# Nanobody design review: a Xanthomonadales RelE/ParE family toxin

The target was a type II toxin-antitoxin system RelE/ParE family toxin from a Xanthomonadales bacterium.

Target sequence: MKVEITESAQADLEHGADYYLGAGGLALANRFVDDFERCLGLVASHPEIGSRWVARSRRLPLRQFPYSVVYRIDPEFVLILAIAHHRRDPTDIEKGLPT

Starting nanobody, numbered sequentially along the chain: QVQLVESGGGSAQPGGSLRLSCAVSGSDFRRLFLGWFRQAPGKQRELVARILSGLAVTNYADSVKGRFTISRDNGWNTVYLQSNSLKPEDSAVYYCNVDVLGEDNPQLEKYWGQGTQVTVSS

Co-folded model of the target and the binder:
């Protein structure tokens, strides 16, 4: 299934990758991005793999990092809405999701 | 050191097509996003299309959806913009962009090409 990504989720990925680059160098940032890309591959192949979540979305946690991919299944594609740290308030994340 | 070389710009008639190319070279970094932005005279630089370098995950400006296609060649480190059904409103300088995670920089870096002019006659 075709996968698209919102500007907000792009910013989330940039912020997370930037954080781990500063904390642990290129090797750690690469692991974070690889884990995210693994999740994208799963969502593309198995759109219903993530747990149902707020605002008609689904959530799939990364394996090695405290983040989840928040996405929505549309008729023609999967839309990546956010890459949310597990300590973020769900209501703050929900307010940022498109209707 | 990251280097970007754009090509494929030029003039087109309305309804015509152009294919823009951007060669991305350099080592010791990870490419995160590759993309195309454009800037018309008197306007701010705007996103046209972006692609996540590890997967064919894309984002398009609404004004180009269905007409423009971004793609890349993983083996050659090249990003393409196939620009179909061109309109006078598409006239702008088109800039290639890459976001990178580099070994020697503790922050994500954004690199830009020099720009290539696309002119669609009115």
């Amino acid at each position: 299934m075709k996968v698209e990504i919102t500007e907000s989720a792009q910013a989330d990925l940039e912020h997370g990758a930037d954080y781990y680059l500063g904390a642990g160098g290129l090797a750690l940032a690469n692991r974070f991005v690889d884990d995210f890309e693994r999740c994208l591959g799963l969502v593309a192949s198995h759109p219903e793999i993530g747990s149902r979540w707020v605002a008609r979305s689904r959530r799939l946690p990364l394996r090695q990092f405290p983040y989840s991919v928040v996405y929505r299944i549309d008729p023609e594609f999967v839309l990546i809405l956010a890459i949310a740290h597990h300590r973020r308030d769900p209501t703050d994340i929900e307010k940022g999701l498109p209707t | 050191q990251v280097q970007l070389v754009e090509s494929g710009g030029g003039s087109a008639q309305p309804g015509g097509s152009l294919r823009l190319s951007c060669a991305v070279s350099g080592s010791d970094f990870r490419r995160l996003f590759l993309g195309w932005f454009r800037q018309a005279p008197g306007k701010q630089r705007e996103l046209v299309a972006r692609i996540l370098s590890g997967l064919a995950v894309t984002n398009y400006a609404d004004s180009v959806k269905g007409r423009f296609t971004i793609s890349r060649d993983n083996g050659w480190n090249t990003v393409y913009l196939q620009s179909n059904s061109l309109k006078p409103e598409d006239s702008a300088v088109y800039y290639c962009n890459v976001d990178v995670l580099g070994e020697d920089n503790p922050q994500l870096e954004k690199y830009w090409g020099q720009g290539t002019q696309v002119t669609v006659s009115s």

All structures and outcomes here came from computer prediction rather than measurement, and real binding may differ.

## CDR1 and its neighbours on the target's helices

Step 1 swapped F33H in the binder's CDR1 and was predicted to bind worse. The phenylalanine had rested against target Q10, L13 and E14, whereas histidine reached only E14, to which it hydrogen-bonded. Binder N59 also lost its bond to the backbone of target I5. The new polar contact apparently did not repay the lost hydrophobic cover over L13, and F33 stayed.

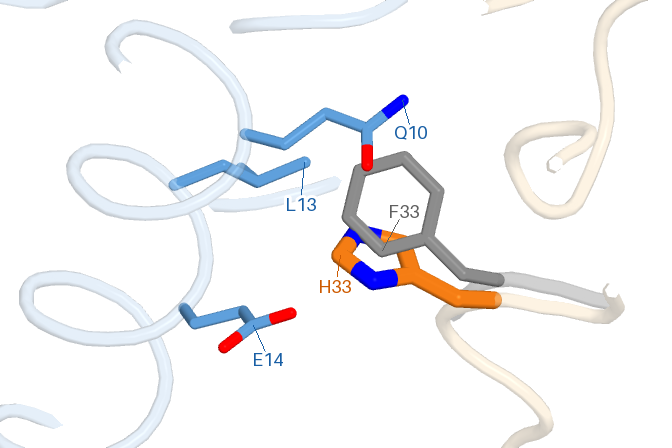
F33H beside target Q10, L13 and E14, with the old side chain in gray, the new one in orange and target residues in blue. Each close-up shows one of several predicted models, with close polar atoms joined by dashes; the discussion ignores those that don't recur across predictions.

Step 2 paired F33N with V57F in CDR2 and underperformed the starting design by a wide margin in silico. Asparagine hydrogen-bonded to target Q10 and E14 but left L13, and binder R50 lost its polar bonds to that same Q10 and E14. Where valine had lain along target strand residues V3, E4 and I5, phenylalanine met V3 and L40. Either swap could have done the damage, and neither was kept.

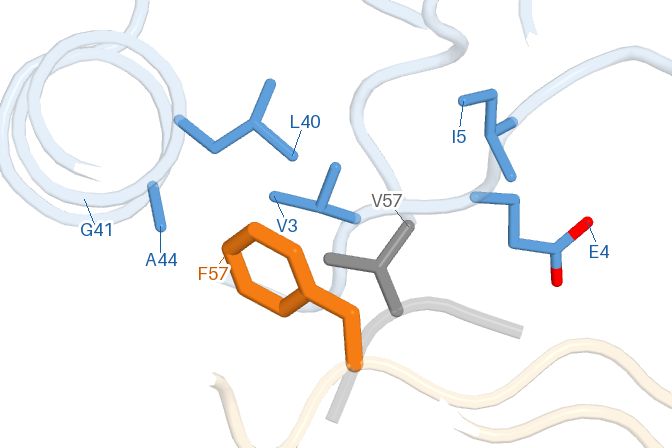
V57F near target V3, E4, I5 and L40.

With L32F in CDR1 and N105R in CDR3, step 3 was predicted to bind much worse. Binder L32 had nestled against target L13, E14 and V33, while N105 only grazed target L21. The variant could not be placed reliably on the target, so there were no new contacts to interpret, and it was dropped.

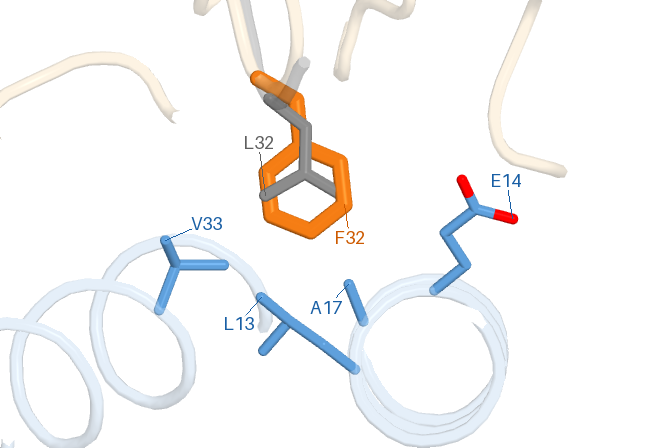
L32F with target L13, E14, A17 and V33.

Step 4 combined R30Y, L32V, L101R and P106V, and the modelled interaction became far weaker. Binder R30 had formed salt bridges with target D34 and E37, L32 and L101 had covered hydrophobic patches including target L13 and L21 respectively, and P106 had been peripheral. Again no dependable binding arrangement emerged, and no single swap could be blamed. The starting design stood.

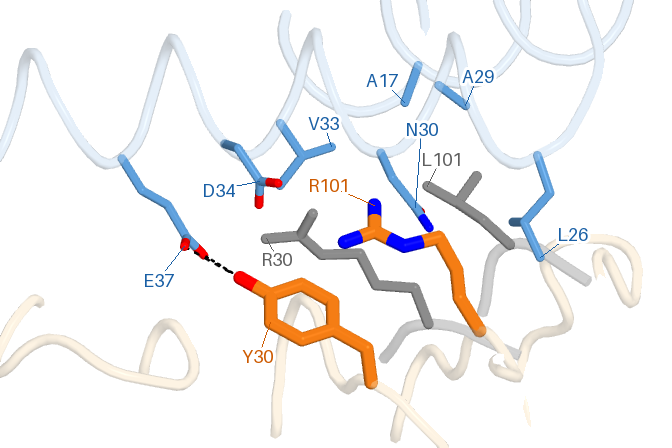
R30Y and L101R with target A17, N30, V33, D34 and E37.

## The strand edge and the helical face

Step 5 introduced V57A and N105Y, which together were predicted to bind much better. Alanine kept the valine's contacts with target V3 and I5 but gave up E4, and neighbouring binder T58 added a backbone hydrogen bond to V3 alongside its existing one to I5. A smaller side chain may have let CDR2 pair more closely with the target's strand. Tyrosine, like the asparagine before it, only brushed target L21, although binder E103 now met target L26. The swaps were not tested separately, and both entered the best design so far.

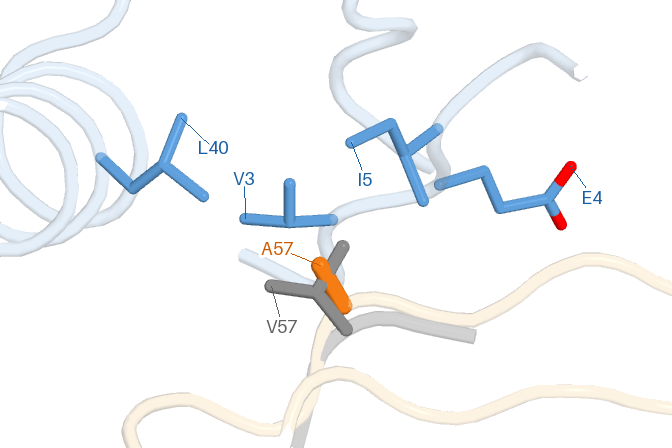
V57A beside target V3, E4, I5 and L40.

In step 6, L32F alone was predicted to destabilize the complex severely. The leucine had contacted target L13 and V33 in this background, and phenylalanine extended that to E14 and A17. The contacts did not explain the loss, though a rigid, bulkier ring may have fitted poorly in a space suited to leucine. L32 was retained.

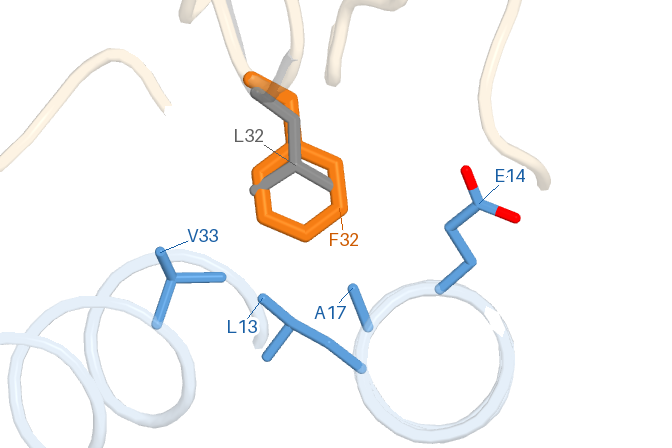
L32F among target L13, E14, A17 and V33.

R30Y by itself, in step 7, also underperformed heavily in silico and was discarded. Arginine had hydrogen-bonded to target N30, lain across V33 and paired with acidic D34 and E37. With tyrosine, the model found no trustworthy placement for the binder. A neutral ring cannot make those salt bridges, which suggested that they helped anchor CDR1.

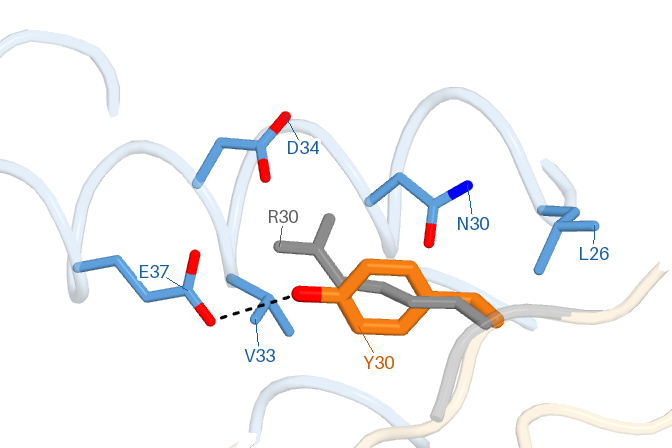
R30Y facing target N30, V33, D34 and E37.

Step 8 made the CDR2 swap L55A, and the modelled interaction grew stronger. Leucine had contacted target L40, while alanine met both L40 and E37, and binder L52 gained contact with target L13. The loop may have settled a little differently without the branched side chain. This became the best design so far.

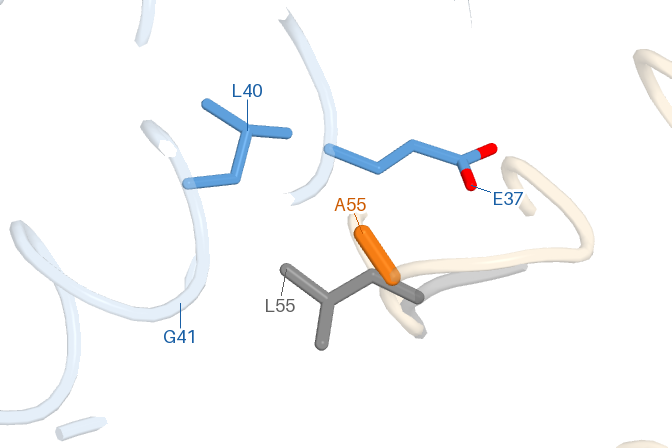
L55A next to target E37, L40 and G41.

## CDR3 and the rim of the interface

Step 9 brought in D28N, G54R, D99S and Q107S, and outperformed the step 8 design in silico. Binder D99 had held a negative charge close to target E14, and serine replaced that likely repulsion with a hydrogen bond. Positions 28 and 107 stayed marginal, while R54 lost the glycine's backbone bond to target E37 and only skimmed that residue. Elsewhere, binder L47 reached target E7 and L101 regained target L21, although A55 drew back from E37 and L40.

D99S offered the clearest chemical explanation, but it was never isolated. All four swaps were carried into the best design so far.

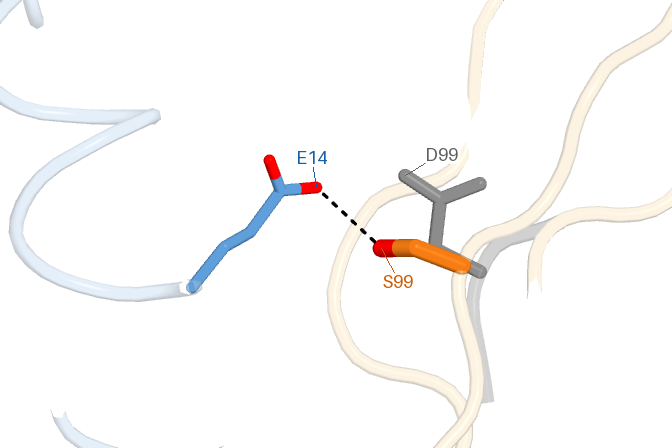
D99S beside target E14.

Y105S and S107H, in step 10, left predicted binding about the same. Histidine hydrogen-bonded to target D18, which serine had hardly reached, and position 105 remained at the fringe of target L21. The tyrosine therefore seemed dispensable here, unless the two swaps offset each other. The step 9 design was kept.

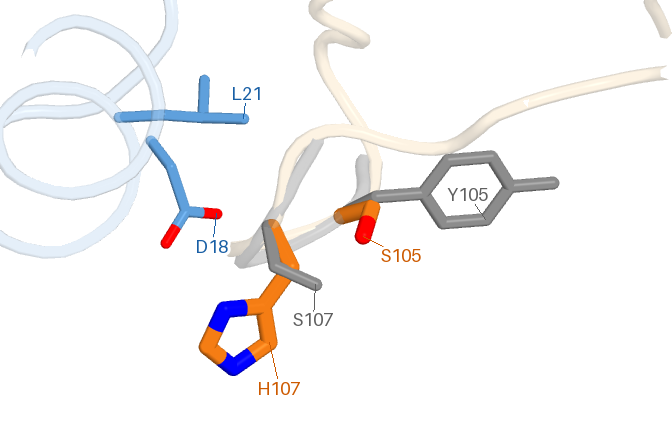
S107H and Y105S near target D18 and L21.

## CDR2 beside the target's strand and helices

Step 11 tried A55K, which neither stabilized nor destabilized the predicted complex appreciably. Lysine lay against target E37 and L40, both only grazed by alanine, but formed no salt bridge. Meanwhile, binder R50 lost its salt bridge to target E14, and N59 its bond to the backbone of target I5. A55 stayed, but the tolerance for a long side chain suggested that size alone did not explain the gain in step 8.

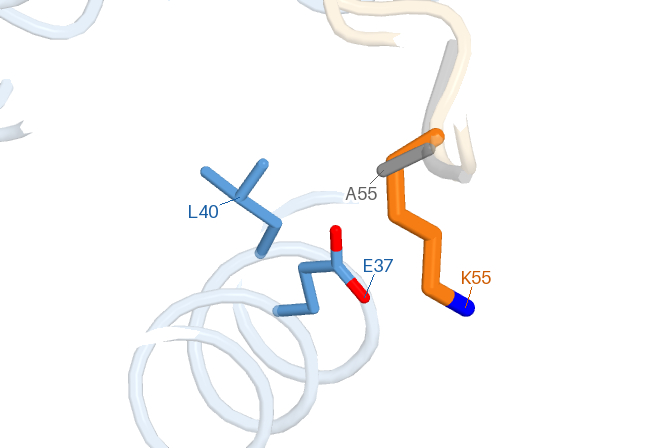
A55K alongside target E37 and L40.

Step 12, with R50Y and T58R, was predicted to bind worse. Tyrosine still hydrogen-bonded to target Q10 and added bonds to the backbone of T6 and E7, but gave up the arginine's salt bridge to E14. R58 preserved the threonine's backbone pairing with target V3 and I5. Binder L32 also came away from target L13, and N59 lost its bond to target I5. These losses may together have outweighed the new bonds, and both swaps were set aside.

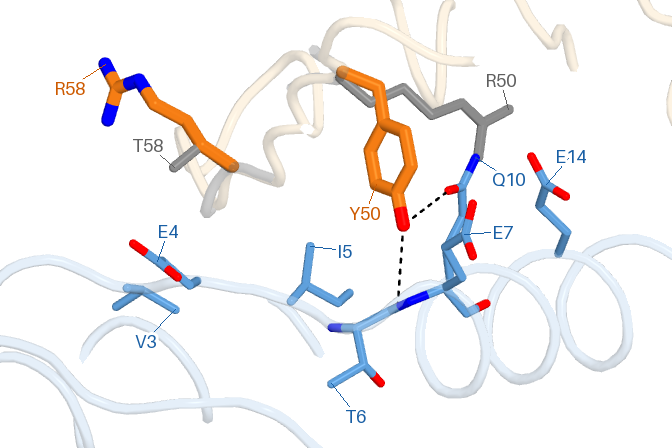
R50Y and T58R with target V3, I5, T6, E7, Q10 and E14.

The modelled interaction was essentially unchanged by N59T in step 13. Threonine reproduced the asparagine's hydrogen bonds to target Q10 and the I5 backbone, so either small polar side chain seemed adequate. A new salt bridge between binder K65 and target E4 brought no evident benefit, and N59 remained.

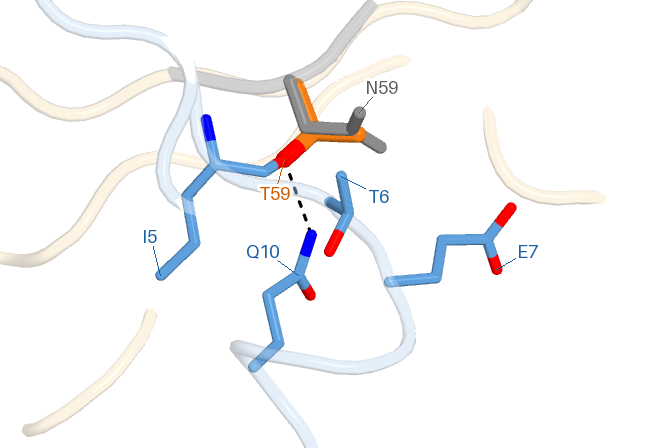
N59T near target I5, T6, E7 and Q10.

## CDR1 and CDR3 along the helices

Step 14 combined R30K with S107G and was predicted to destabilize the complex greatly. Despite its positive charge, lysine merely rested against target N30, losing the arginine's hydrogen bond there, the V33 contact and the salt bridges to D34 and E37. Binder R54 picked up a salt bridge to E37 without rescuing the design.

Arginine's reach and broad guanidinium group probably mattered. However, glycine may have loosened CDR3: position 107 stayed peripheral, but binder L101 and L108 lost side-chain contact with target L21 and D18 respectively. Neither swap was adopted.

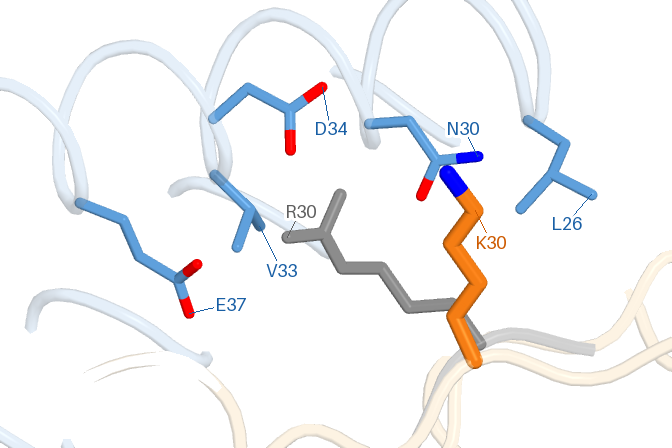
R30K facing target N30, V33, D34 and E37.

F33Y, in step 15, fell far below the best design so far in silico. Phenylalanine had touched target I5, Q10, L13 and E14. Tyrosine kept Q10 and E14 and hydrogen-bonded to the Q10 backbone, but lost hydrophobic I5 and L13, while binder S99 lost its bond to E14. Like histidine and asparagine, it had traded L13 for polar bonding, which suggested that the site favored a wholly nonpolar ring. F33 was kept.

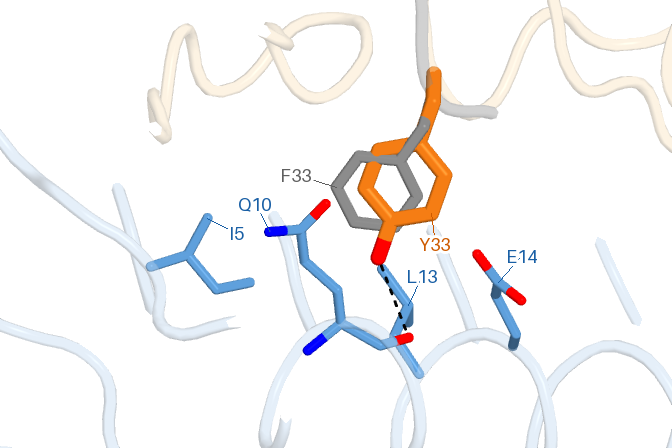
F33Y with target I5, Q10, L13 and E14.

Step 16 swapped S107R and L108M and was predicted to bind about as well as the best design so far. Arginine formed a salt bridge with target D18, which serine had only approached. Methionine matched the leucine's contacts with target E14 and D18, including the backbone hydrogen bond to D18. A salt bridge at the rim may be worth little when it competes with water, and the swaps were not carried forward.

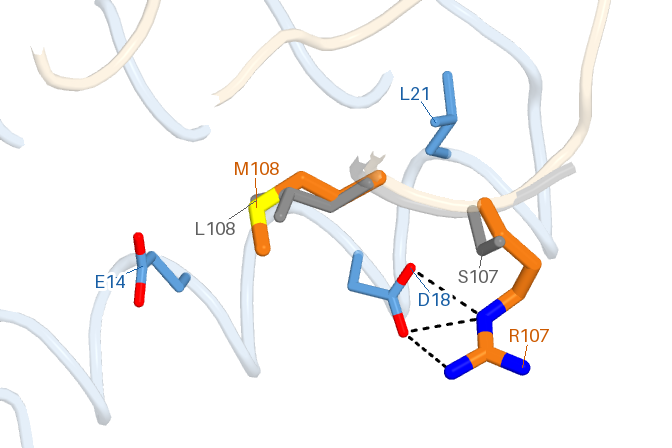
L108M and S107R beside target E14, D18 and L21.

## The resulting interface

The best design overall came from step 9 and carried D28N, G54R, L55A, V57A, D99S, N105Y and Q107S. It was predicted to bind much better than the starting nanobody, with a confidently modelled interface.

Final sequence: QVQLVESGGGSAQPGGSLRLSCAVSGSNFRRLFLGWFRQAPGKQRELVARILSRAAATNYADSVKGRFTISRDNGWNTVYLQSNSLKPEDSAVYYCNVSVLGEDYPSLEKYWGQGTQVTVSS

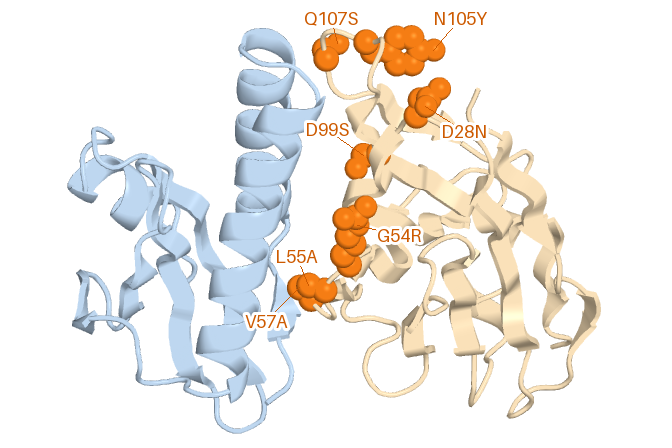
The whole final complex, with the target in pale blue, the binder in pale orange and side chains that differ from the start as orange spheres.

The predictions favored three CDR1 anchors: arginine at binder position 30 for target D34 and E37, leucine at 32 against target L13 and V33, and phenylalanine at 33 over target I5 and L13. They disfavored tyrosine and probably lysine at 30, a bulky ring at 32, and polar groups at 33, even where those made new hydrogen bonds.

In CDR2, the favored designs paired the backbone at position 58 with target V3 and I5, with alanine at 57 and asparagine or threonine at 59. Alanine was preferred to leucine at 55, where lysine was also tolerated. Binder L52 supplied hydrophobic contact with target F36.

Around target E14, the models favored positive or neutral polar partners, namely binder R50, K110 and S99, and suggested avoiding an acid at 99, although none of these was tested alone. Binder L101 covered target A17 and L21, and position 108 accepted leucine or methionine. Positions 105 and 107 appeared permissive, with the possible exception of glycine at 107, and extra bonds to target D18 brought no predicted gain.